# A helical minibinder against a Bacteroidota phage envelope protein

The starting design is a minibinder of 63 residues, two helices joined by a short loop, that lies against a phage envelope protein from Bacteroidota. The target sequence may represent a single domain of that protein.

Target: MFTIAEIKAAHSNVKSGADFPAYITTIHGMGVIRYDVYVSDGHTDYYGERDFKISSDGKYDQLTISDVSNPGQFKVDLKAHQQGKTDYLTFCKDAAKSGVYKWQVVMKTLTCIYFDGAGQALLAEIIPQ

Starting design: SVEALERLLAIYRQRYQFLSHLAGLNPDDEELHAKFEKMAEGYKKAIAILEKALEEEKAREAQ

The predicted pose of the binder on its target:
Amino acid sequence: MFTIAEIKAAHSNVKSGADFPAYITTIHGMGVIRYDVYVSDGHTDYYGERDFKISSDGKYDQLTISDVSNPGQFKVDLKAHQQGKTDYLTFCKDAAKSGVYKWQVVMKTLTCIYFDGAGQALLAEIIPQ
Amino acid sequence: SVEALERLLAIYRQRYQFLSHLAGLNPDDEELHAKFEKMAEGYKKAIAILEKALEEEKAREAQ
């Protein structure tokens, strides 16, 4: 089993953006098999084996998630964020407007999957090594 | 070359996204949040420089 404090310690060891895959490998070695980031308030659920789960606190005031998903607009906004045009909170606000409810990072497959409120996957990306 | 600059840009854009994500995971830890935001800002500036270099290289290779 793992704790929020252990995840935060692994997080603090990142020295550059090149270290994100190493961060993912580290928390996978601690037993994290997946985490879900919730767009509404930014809290994260970390999952381990045998239904083990711990959660972080919400990070920002609650955002309204659109009931109508817009994958096309979300892809544009994700690309803009990746290009450095928006900060994290702006990206989360853009995602909420396009109906993104959460995204999920899966350790074993190194994938990031974006879901709407109905559970439909809108976009999936591979986390590059 | 244009291809080399495009590949470097793709790497830096991914690093920006990852650092931005990491900053968002611990916004209430002021030191860690500021660390990742500062790193992300460095990549944002580098991306802008590389985008200008890419435009110049495309113009040169079009001759």
């Amino acid at each position: 089993m793992f704790t929020i404090a252990e995840i935060k310690a692994a997080h603090s060891n990142v020295k550059s953006g090149a270290d994100f895959p190493a961060y993912i490998t580290t928390i996978h070695g601690m037993g994290v098999i997946r985490y879900d980031v919730y767009v509404s308030d930014g809290h994260t659920d970390y999952y381990g084996e045998r239904d083990f789960k711990i959660s972080s606190d919400g990070k920002y005031d609650q955002l309204t998630i659109s009931d109508v998903s817009n994958p096309g607009q979300f892809k544009v906004d994700l690309k803009a964020h990746q290009q450095g045009k928006t900060d994290y909170l702006t990206f989360c606000k853009d995602a909420a407007k396009s109906g993104v409810y959460k995204w999920q990072v899966v350790m074993k497959t190194l994938t990031c999957i974006y879901f709407d409120g109905a559970g439909q996957a809108l976009l999936a990306e591979i986390i590059p090594q | 070359s244009v291809e080399a600059l495009e590949r470097l840009l793709a790497i830096y854009r991914q690093r920006y996204q990852f650092l931005s994500h990491l900053a968002g995971l611990n916004p209430d830890d002021e030191e860690l949040h500021a660390k990742f935001e500062k790193m992300a800002e460095g990549y944002k500036k580098a991306i802008a420089i590389l985008e200008k270099a890419l435009e110049e290289e495309k113009a040169r290779e079009a001759q």

The binder's first helix runs between the target's His81 to Thr86 segment on one side and its His11 to Phe20 segment on the other. The binder loop meets target Lys8 and Lys59, and the second helix adds contacts along both segments. All structures and binding outcomes here are computed predictions, not measurements. Each design is built from and compared with the reference, the best design up to that point.

## Contacts with the target backbone

The first design changes binder lysine 35 to leucine. The lysine hydrogen-bonds to the backbone of target Ser12 and Val14, close to the like charge of target Lys15. The design ranks far worse, and the binder can no longer be placed reliably. Leucine's side chain cannot donate hydrogen bonds, which suggests that these bonds outweigh any repulsion.

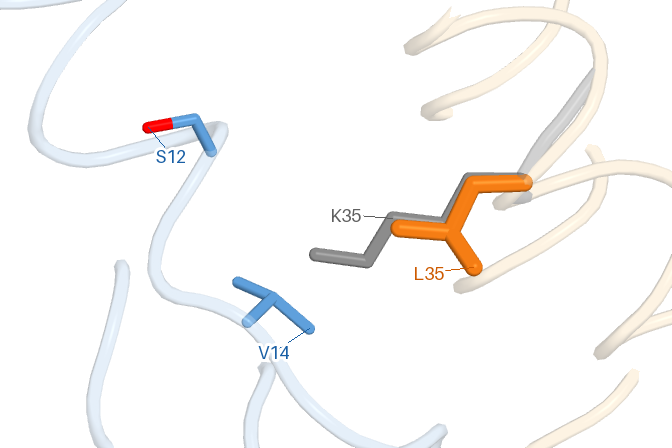
Lysine 35 to leucine, overlaid on the reference pose, with the old side chain gray, the new one orange, and target Ser12 and Val14 blue. In every panel, a dashed line is a polar contact in that particular model; the description keeps to bonds found in a majority of the models.

Binder Tyr16 rests against target His81 and Gly84 and hydrogen-bonds to the backbone of Thr86. Changing tyrosine 16 to lysine brings a large predicted loss. The binding geometry becomes uncertain, perhaps because a flexible, charged chain is a poor substitute for a flat ring.

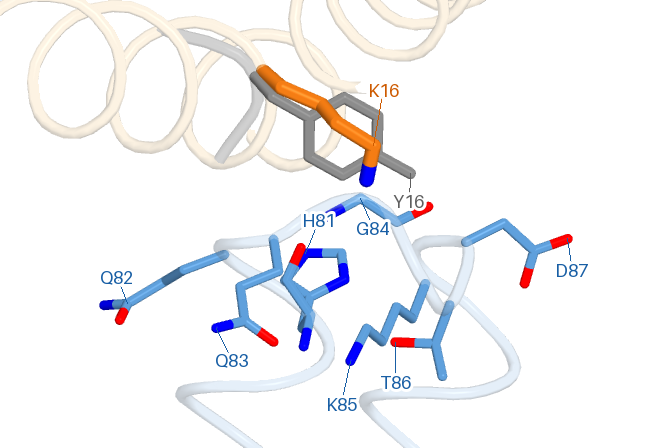
Tyrosine 16 to lysine, overlaid on the reference pose beside target His81 through Asp87.

## The flanks of the first helix

The replacement of glutamine 14 to phenylalanine alters a binder side chain that touches target Pro128. This design ranks far better and becomes the reference. The ring keeps that contact and also reaches target Phe20 and Ile127, probably burying nonpolar surface that a polar amide covers poorly.

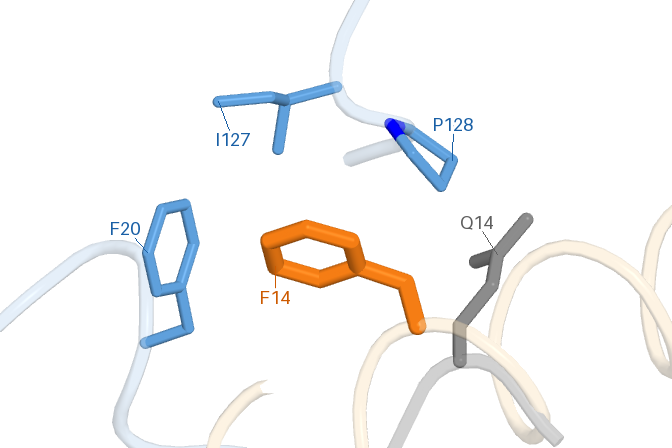
Glutamine 14 to phenylalanine, with target Phe20, Ile127 and Pro128.

Across the helix, tyrosine 16 to arginine exchanges the binder ring that contacts target His81, Gly84 and Thr86. Predicted affinity falls. Arginine touches Gly84 and bonds to the backbone of His81, but the Thr86 bond disappears, as does one from binder Ser20 to the backbone of target Tyr88. The new bond apparently does not compensate.

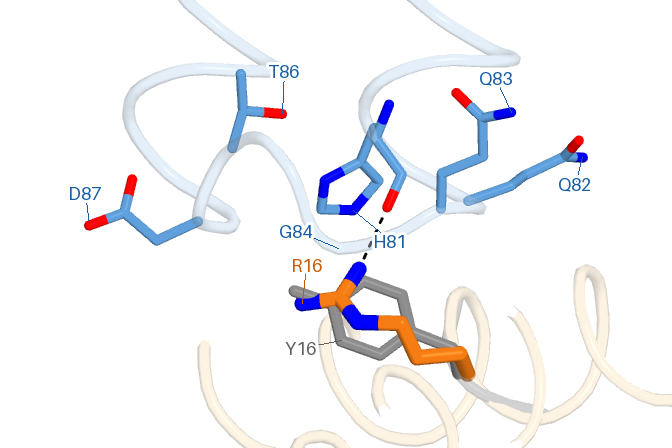
Tyrosine 16 to arginine, with target His81, Gly84 and Thr86.

The next design combines leucine 22 to arginine with leucine 32 to arginine. Binder Leu22 covers target His11 and Val14, while binder Leu32 lies against target Ser12. The pair is expected to reduce affinity greatly. Arg22 hydrogen-bonds to His11 but leaves Val14, Arg32 only grazes the target, and binder Leu25, Asn26 and Pro27 all lose contacts. Long, charged chains seem to unsettle this region, though neither can be blamed alone.

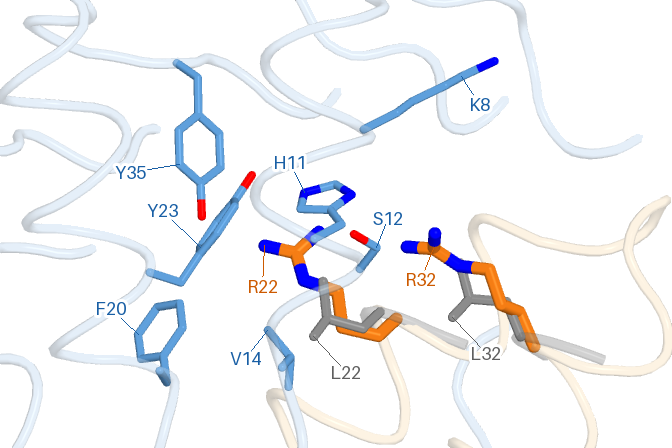
Leucines 22 and 32 to arginine, with target His11, Ser12 and Val14.

Binder Ser20 hydrogen-bonds to the backbone of target Tyr88. With serine 20 to leucine, the design ranks far worse. Leucine meets target His81 and Asp87 but cannot keep the bond, and neighboring binder His21 loses hold of target His81 and Phe91. The site likely needs a small polar group.

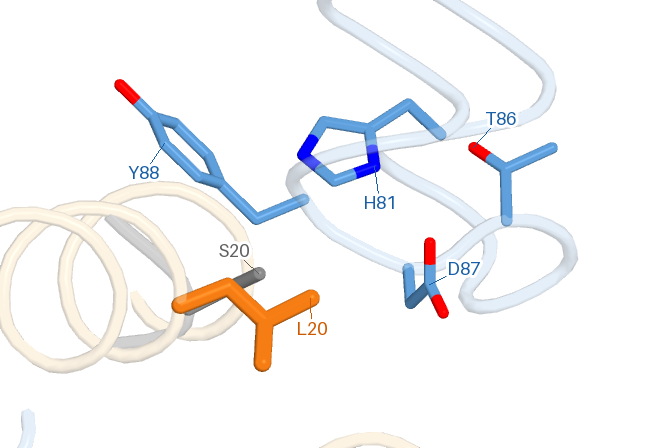
Serine 20 to leucine, with target His81, Asp87 and Tyr88.

Changing tyrosine 16 to leucine puts an aliphatic group where the binder's ring meets target His81, Gly84 and Thr86. The result is a predicted loss. Leucine touches target Gln83 and Gly84, but gives up His81 and Thr86, and binder Ser20 again loses its bond. Hydrophobicity alone appears insufficient here.

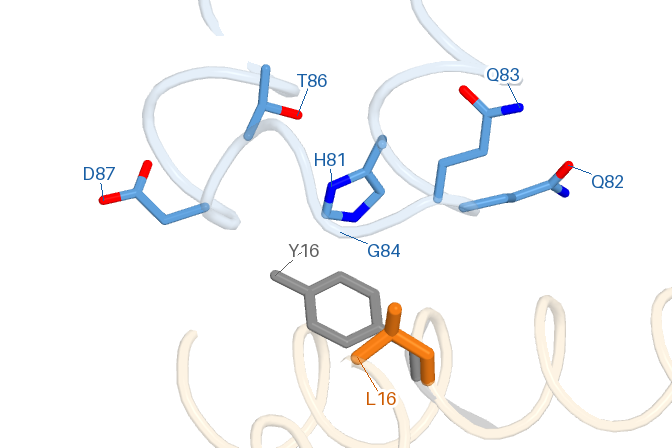
Tyrosine 16 to leucine, with target His81, Gln83, Gly84 and Thr86.

## The surface around target His11 and Phe20

Binder Phe18 nestles among target Val14, Phe20 and Tyr23. On changing phenylalanine 18 to arginine, predicted affinity falls sharply. No dependable bound arrangement emerges, plausibly because burying a charge among these largely nonpolar side chains is costly.

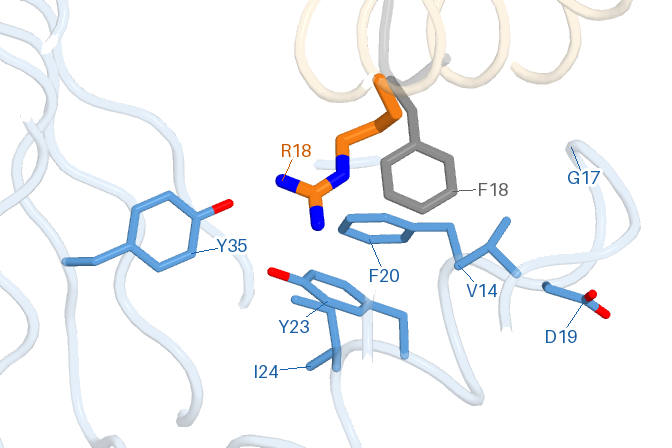
Phenylalanine 18 to arginine, overlaid on the reference pose beside target Val14, Phe20 and Tyr23.

Another design pairs arginine 15 to isoleucine with asparagine 26 to aspartate. The binder's arginine lies over target Gly17 and Ala18, and its asparagine hydrogen-bonds to target His11. A large predicted loss follows. Asp26 keeps that bond and adds a salt bridge to target Lys8, while Ile15 retains only Gly17 and binder His21 packs less against target His81. These mixed changes do not readily explain the size of the loss.

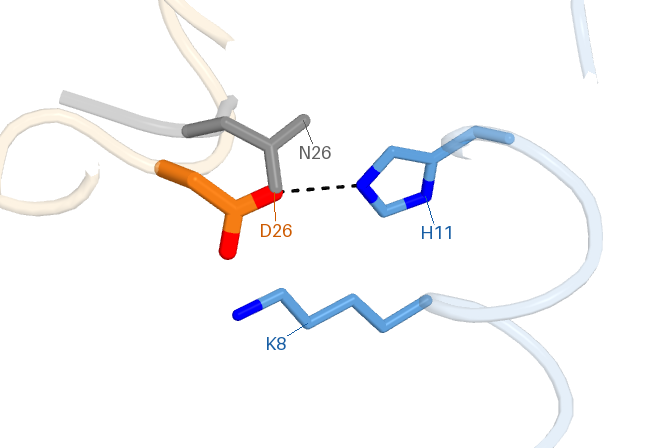
Asparagine 26 to aspartate, with target Lys8 and His11.

Phenylalanine 18 to serine shortens the binder side chain facing target Val14, Phe20 and Tyr23. The design ranks far worse. Serine reaches only Phe20, and binder Phe14 parts from that same residue. Much of the hydrophobic patch is probably left uncovered.

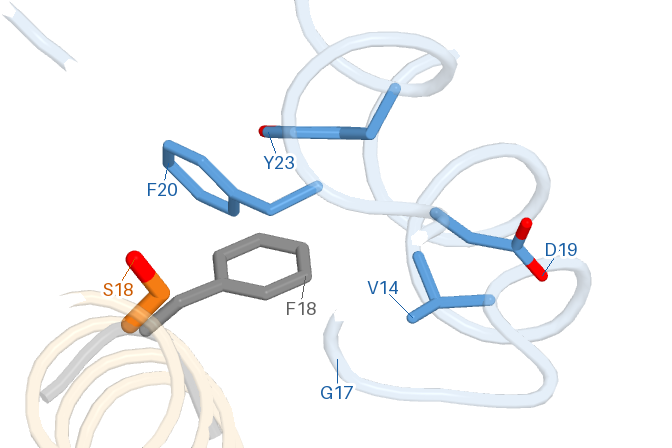
Phenylalanine 18 to serine, with target Val14, Phe20 and Tyr23.

At the same patch, phenylalanine 18 to methionine comes together with histidine 21 to aspartate. Binder His21 hydrogen-bonds to target His81 and sits among target Tyr88, Phe91 and Trp103. Predicted affinity drops steeply. Met18 keeps only target Phe20, and Asp21 only Tyr88. Both aromatic surfaces may prefer a ring as a partner, but the two effects cannot be separated.

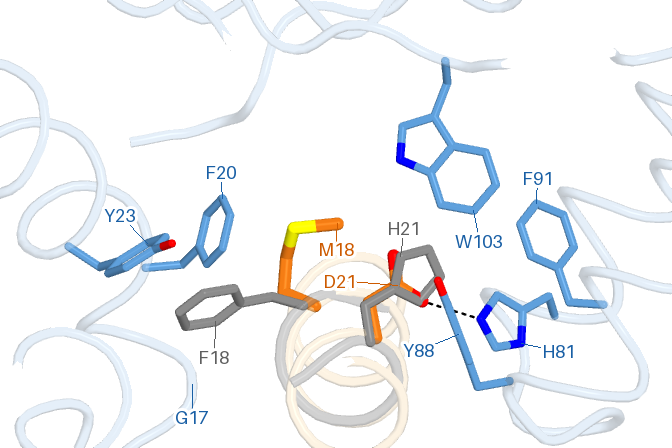
Phenylalanine 18 to methionine and histidine 21 to aspartate, with target Phe20, Tyr23, His81, Tyr88, Phe91 and Trp103.

Binder Leu22 contacts target His11 and Val14, and binder Asp29 forms a salt bridge with target Lys8. Together, leucine 22 to asparagine and aspartate 29 to tyrosine rank far worse. Asn22 bonds to His11 without covering Val14, Tyr29 hardly reaches Lys8, and binder Leu25 and Asn26 lose His11. Both the lost packing and the lost charge pair may contribute.

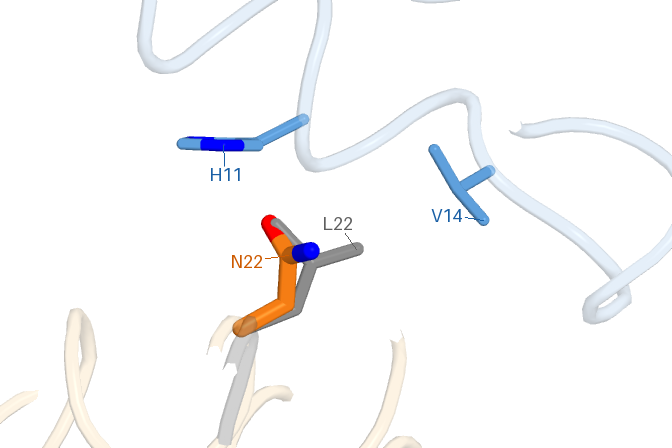
Leucine 22 to asparagine, with target His11 and Val14.

## The edge at target Gln83

On the second helix, glutamate 51 to phenylalanine alters a binder residue that just brushes target Gln83. The ranking is essentially unchanged, and the reference stays. The ring finds no lasting partner on the target, so it probably adds little buried surface.

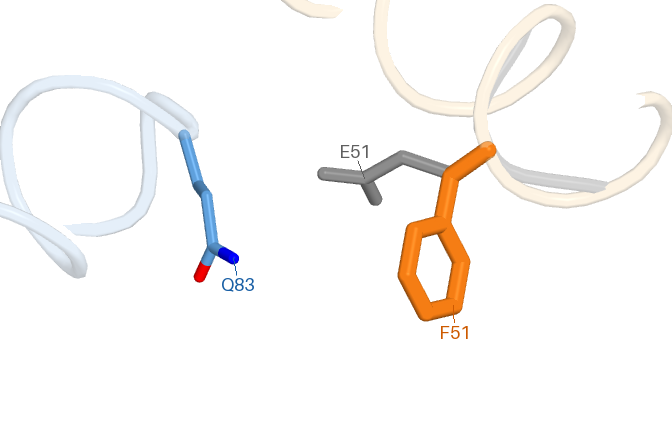
Glutamate 51 to phenylalanine, with target Gln83.

On the first helix, arginine 13 to tyrosine alters a binder residue lying against target Gln82 and Gln83. The replacement is expected to enhance affinity and joins Phe14 in the reference. Tyrosine keeps both glutamines and adds target Lys79, where a neutral ring may fit better than another positive charge. Nearby, binder Ile11 gains target Pro128, and binder Phe14 trades target Phe20 for Glu125.

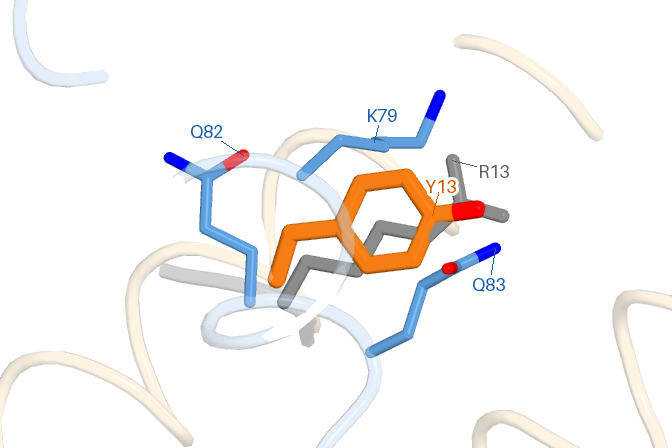
Arginine 13 to tyrosine, with target Lys79, Gln82 and Gln83.

## Along the first helix and into the loop

Alanine 10 to serine is paired with leucine 25 to lysine. Binder Ala10 skims target Pro128, while binder Leu25 touches target His11 and bonds through its own backbone to target Lys59. Predicted affinity holds about level, and neither replacement is kept. The old contacts persist, and Lys25 adds a hydrogen bond to target Thr44, which may merely replace one to water.

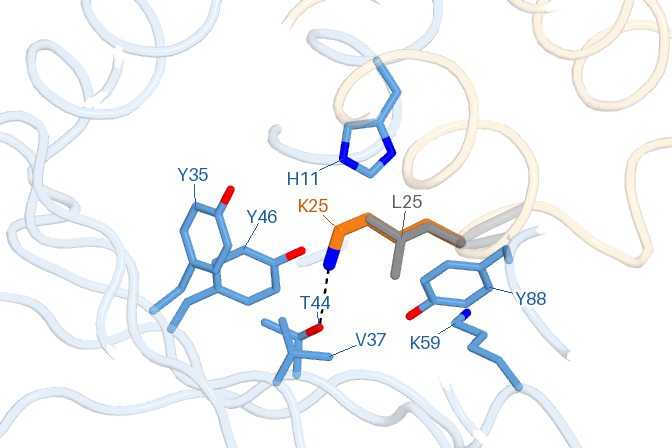
Leucine 25 to lysine, with target His11, Thr44 and Lys59.

Binder Gly24 makes marginal contact with target Lys59 and Tyr88, and binder Asn26 bonds to target His11. A design with glycine 24 to tyrosine and asparagine 26 to glutamine ranks worse. Tyr24 settles against target Tyr60, Tyr88 and Leu89, but Gln26 scarcely meets His11. Binder Ser20 loses its bond, and binder His21 shifts its hydrogen bond from target His81 to Tyr88. The added packing seems to come at the expense of existing contacts.

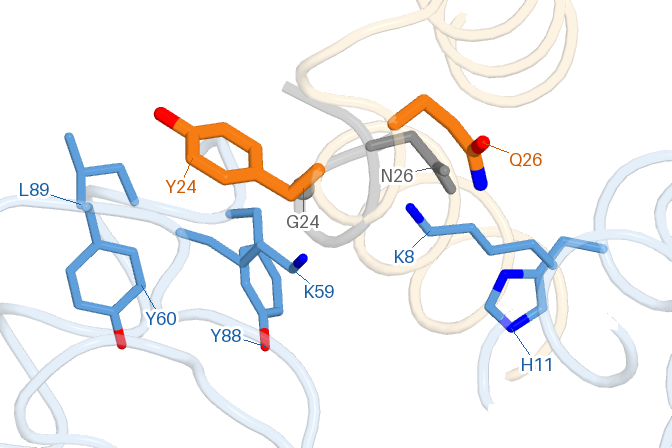
Glycine 24 to tyrosine and asparagine 26 to glutamine, with target His11, Tyr60, Tyr88 and Leu89.

In the current reference, binder Tyr16 touches target Gln82 as well as His81, Gly84 and Thr86. Tyrosine 16 to glutamate is expected to reduce affinity. Glutamate retains only Gly84, and binder Ser20 loses its bond, as it does with arginine or leucine here. The tyrosine may therefore help seat this whole stretch of helix.

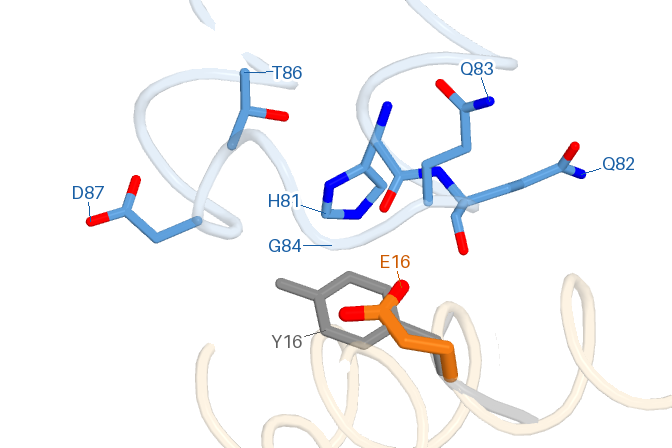
Tyrosine 16 to glutamate, with target His81, Gln82, Gly84 and Thr86.

Binder Leu8 has no persistent contact with the target. With leucine 8 to glutamate, the design ranks about the same and is not carried forward. Glutamate also stays clear of the interface, which likely explains the tolerance.

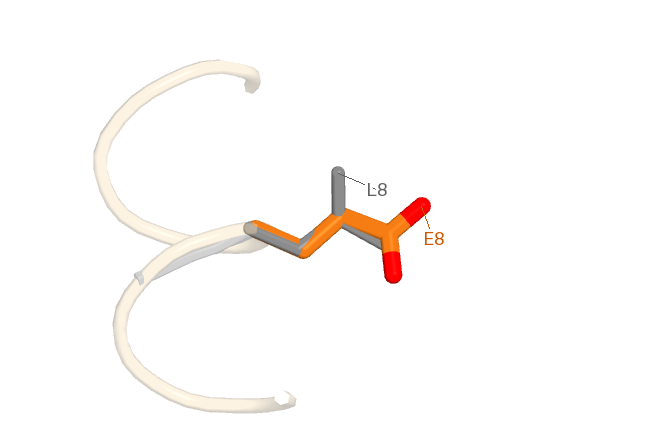
Leucine 8 to glutamate, with no target residue near enough to show.

Leucine 25 to glutamate is combined with asparagine 26 to tyrosine. Both original binder residues contact target His11, and the backbone of Leu25 bonds to target Lys59. The outcome is a predicted gain, and both replacements enter the reference. Glu25 keeps only the backbone bond, while Tyr26 hydrogen-bonds to His11 and lies against both it and target Lys8. Farther off, binder Arg15 leaves target Gly17 and Ala18 for a salt bridge with Asp19. A ring that supplies both packing and a hydrogen bond is a plausible reason, but the gain belongs to the pair.

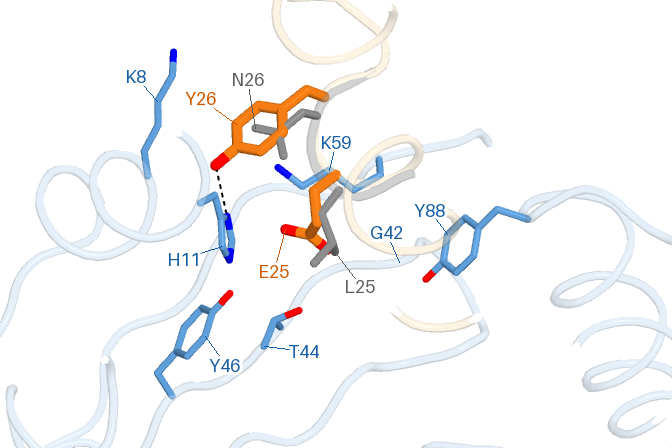
Leucine 25 to glutamate and asparagine 26 to tyrosine, with target Lys8, His11 and Lys59.

## The whole interface

The best design of the series carries Tyr13, Phe14, Glu25 and Tyr26. It ranks far better than the start, and its interface is predicted with confidence.

Final design: SVEALERLLAIYYFRYQFLSHLAGEYPDDEELHAKFEKMAEGYKKAIAILEKALEEEKAREAQ

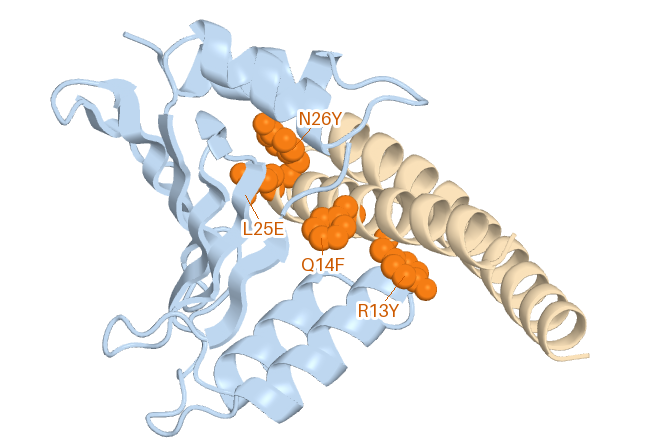
The final complex, with the target pale blue, the binder pale orange, and side chains that differ from the start as orange spheres.

The predictions favor a first helix rich in aromatic side chains. Binder Phe14, the source of the largest predicted gain, covers target Ile127 and Pro128, while binder Phe18 fills the patch at target Val14, Phe20 and Tyr23. Binder Tyr13 lies along target Lys79, Gln82 and Gln83. Binder Tyr16 joins ring packing to a bond with the backbone of target Thr86, and it outranks lysine, arginine, leucine and glutamate.

Around these rings, the favored binders keep a small Ser20 and a hydrogen-bond donor, Lys35, against the target backbone. Evidence from paired replacements, which is less direct, supports binder His21, a nonpolar Leu22, Arg15, an acidic Asp29 facing target Lys8, and the binder combination of Glu25 with Tyr26.

The predictions disfavor a charged or very small residue at binder position 18, and leucine in place of the polar groups at positions 20 and 35. The replacements tried at positions 8, 10 and 51 make little difference. Against this target, a new hydrogen bond or salt bridge is no assurance of a better ranking, particularly when established packing is lost with it.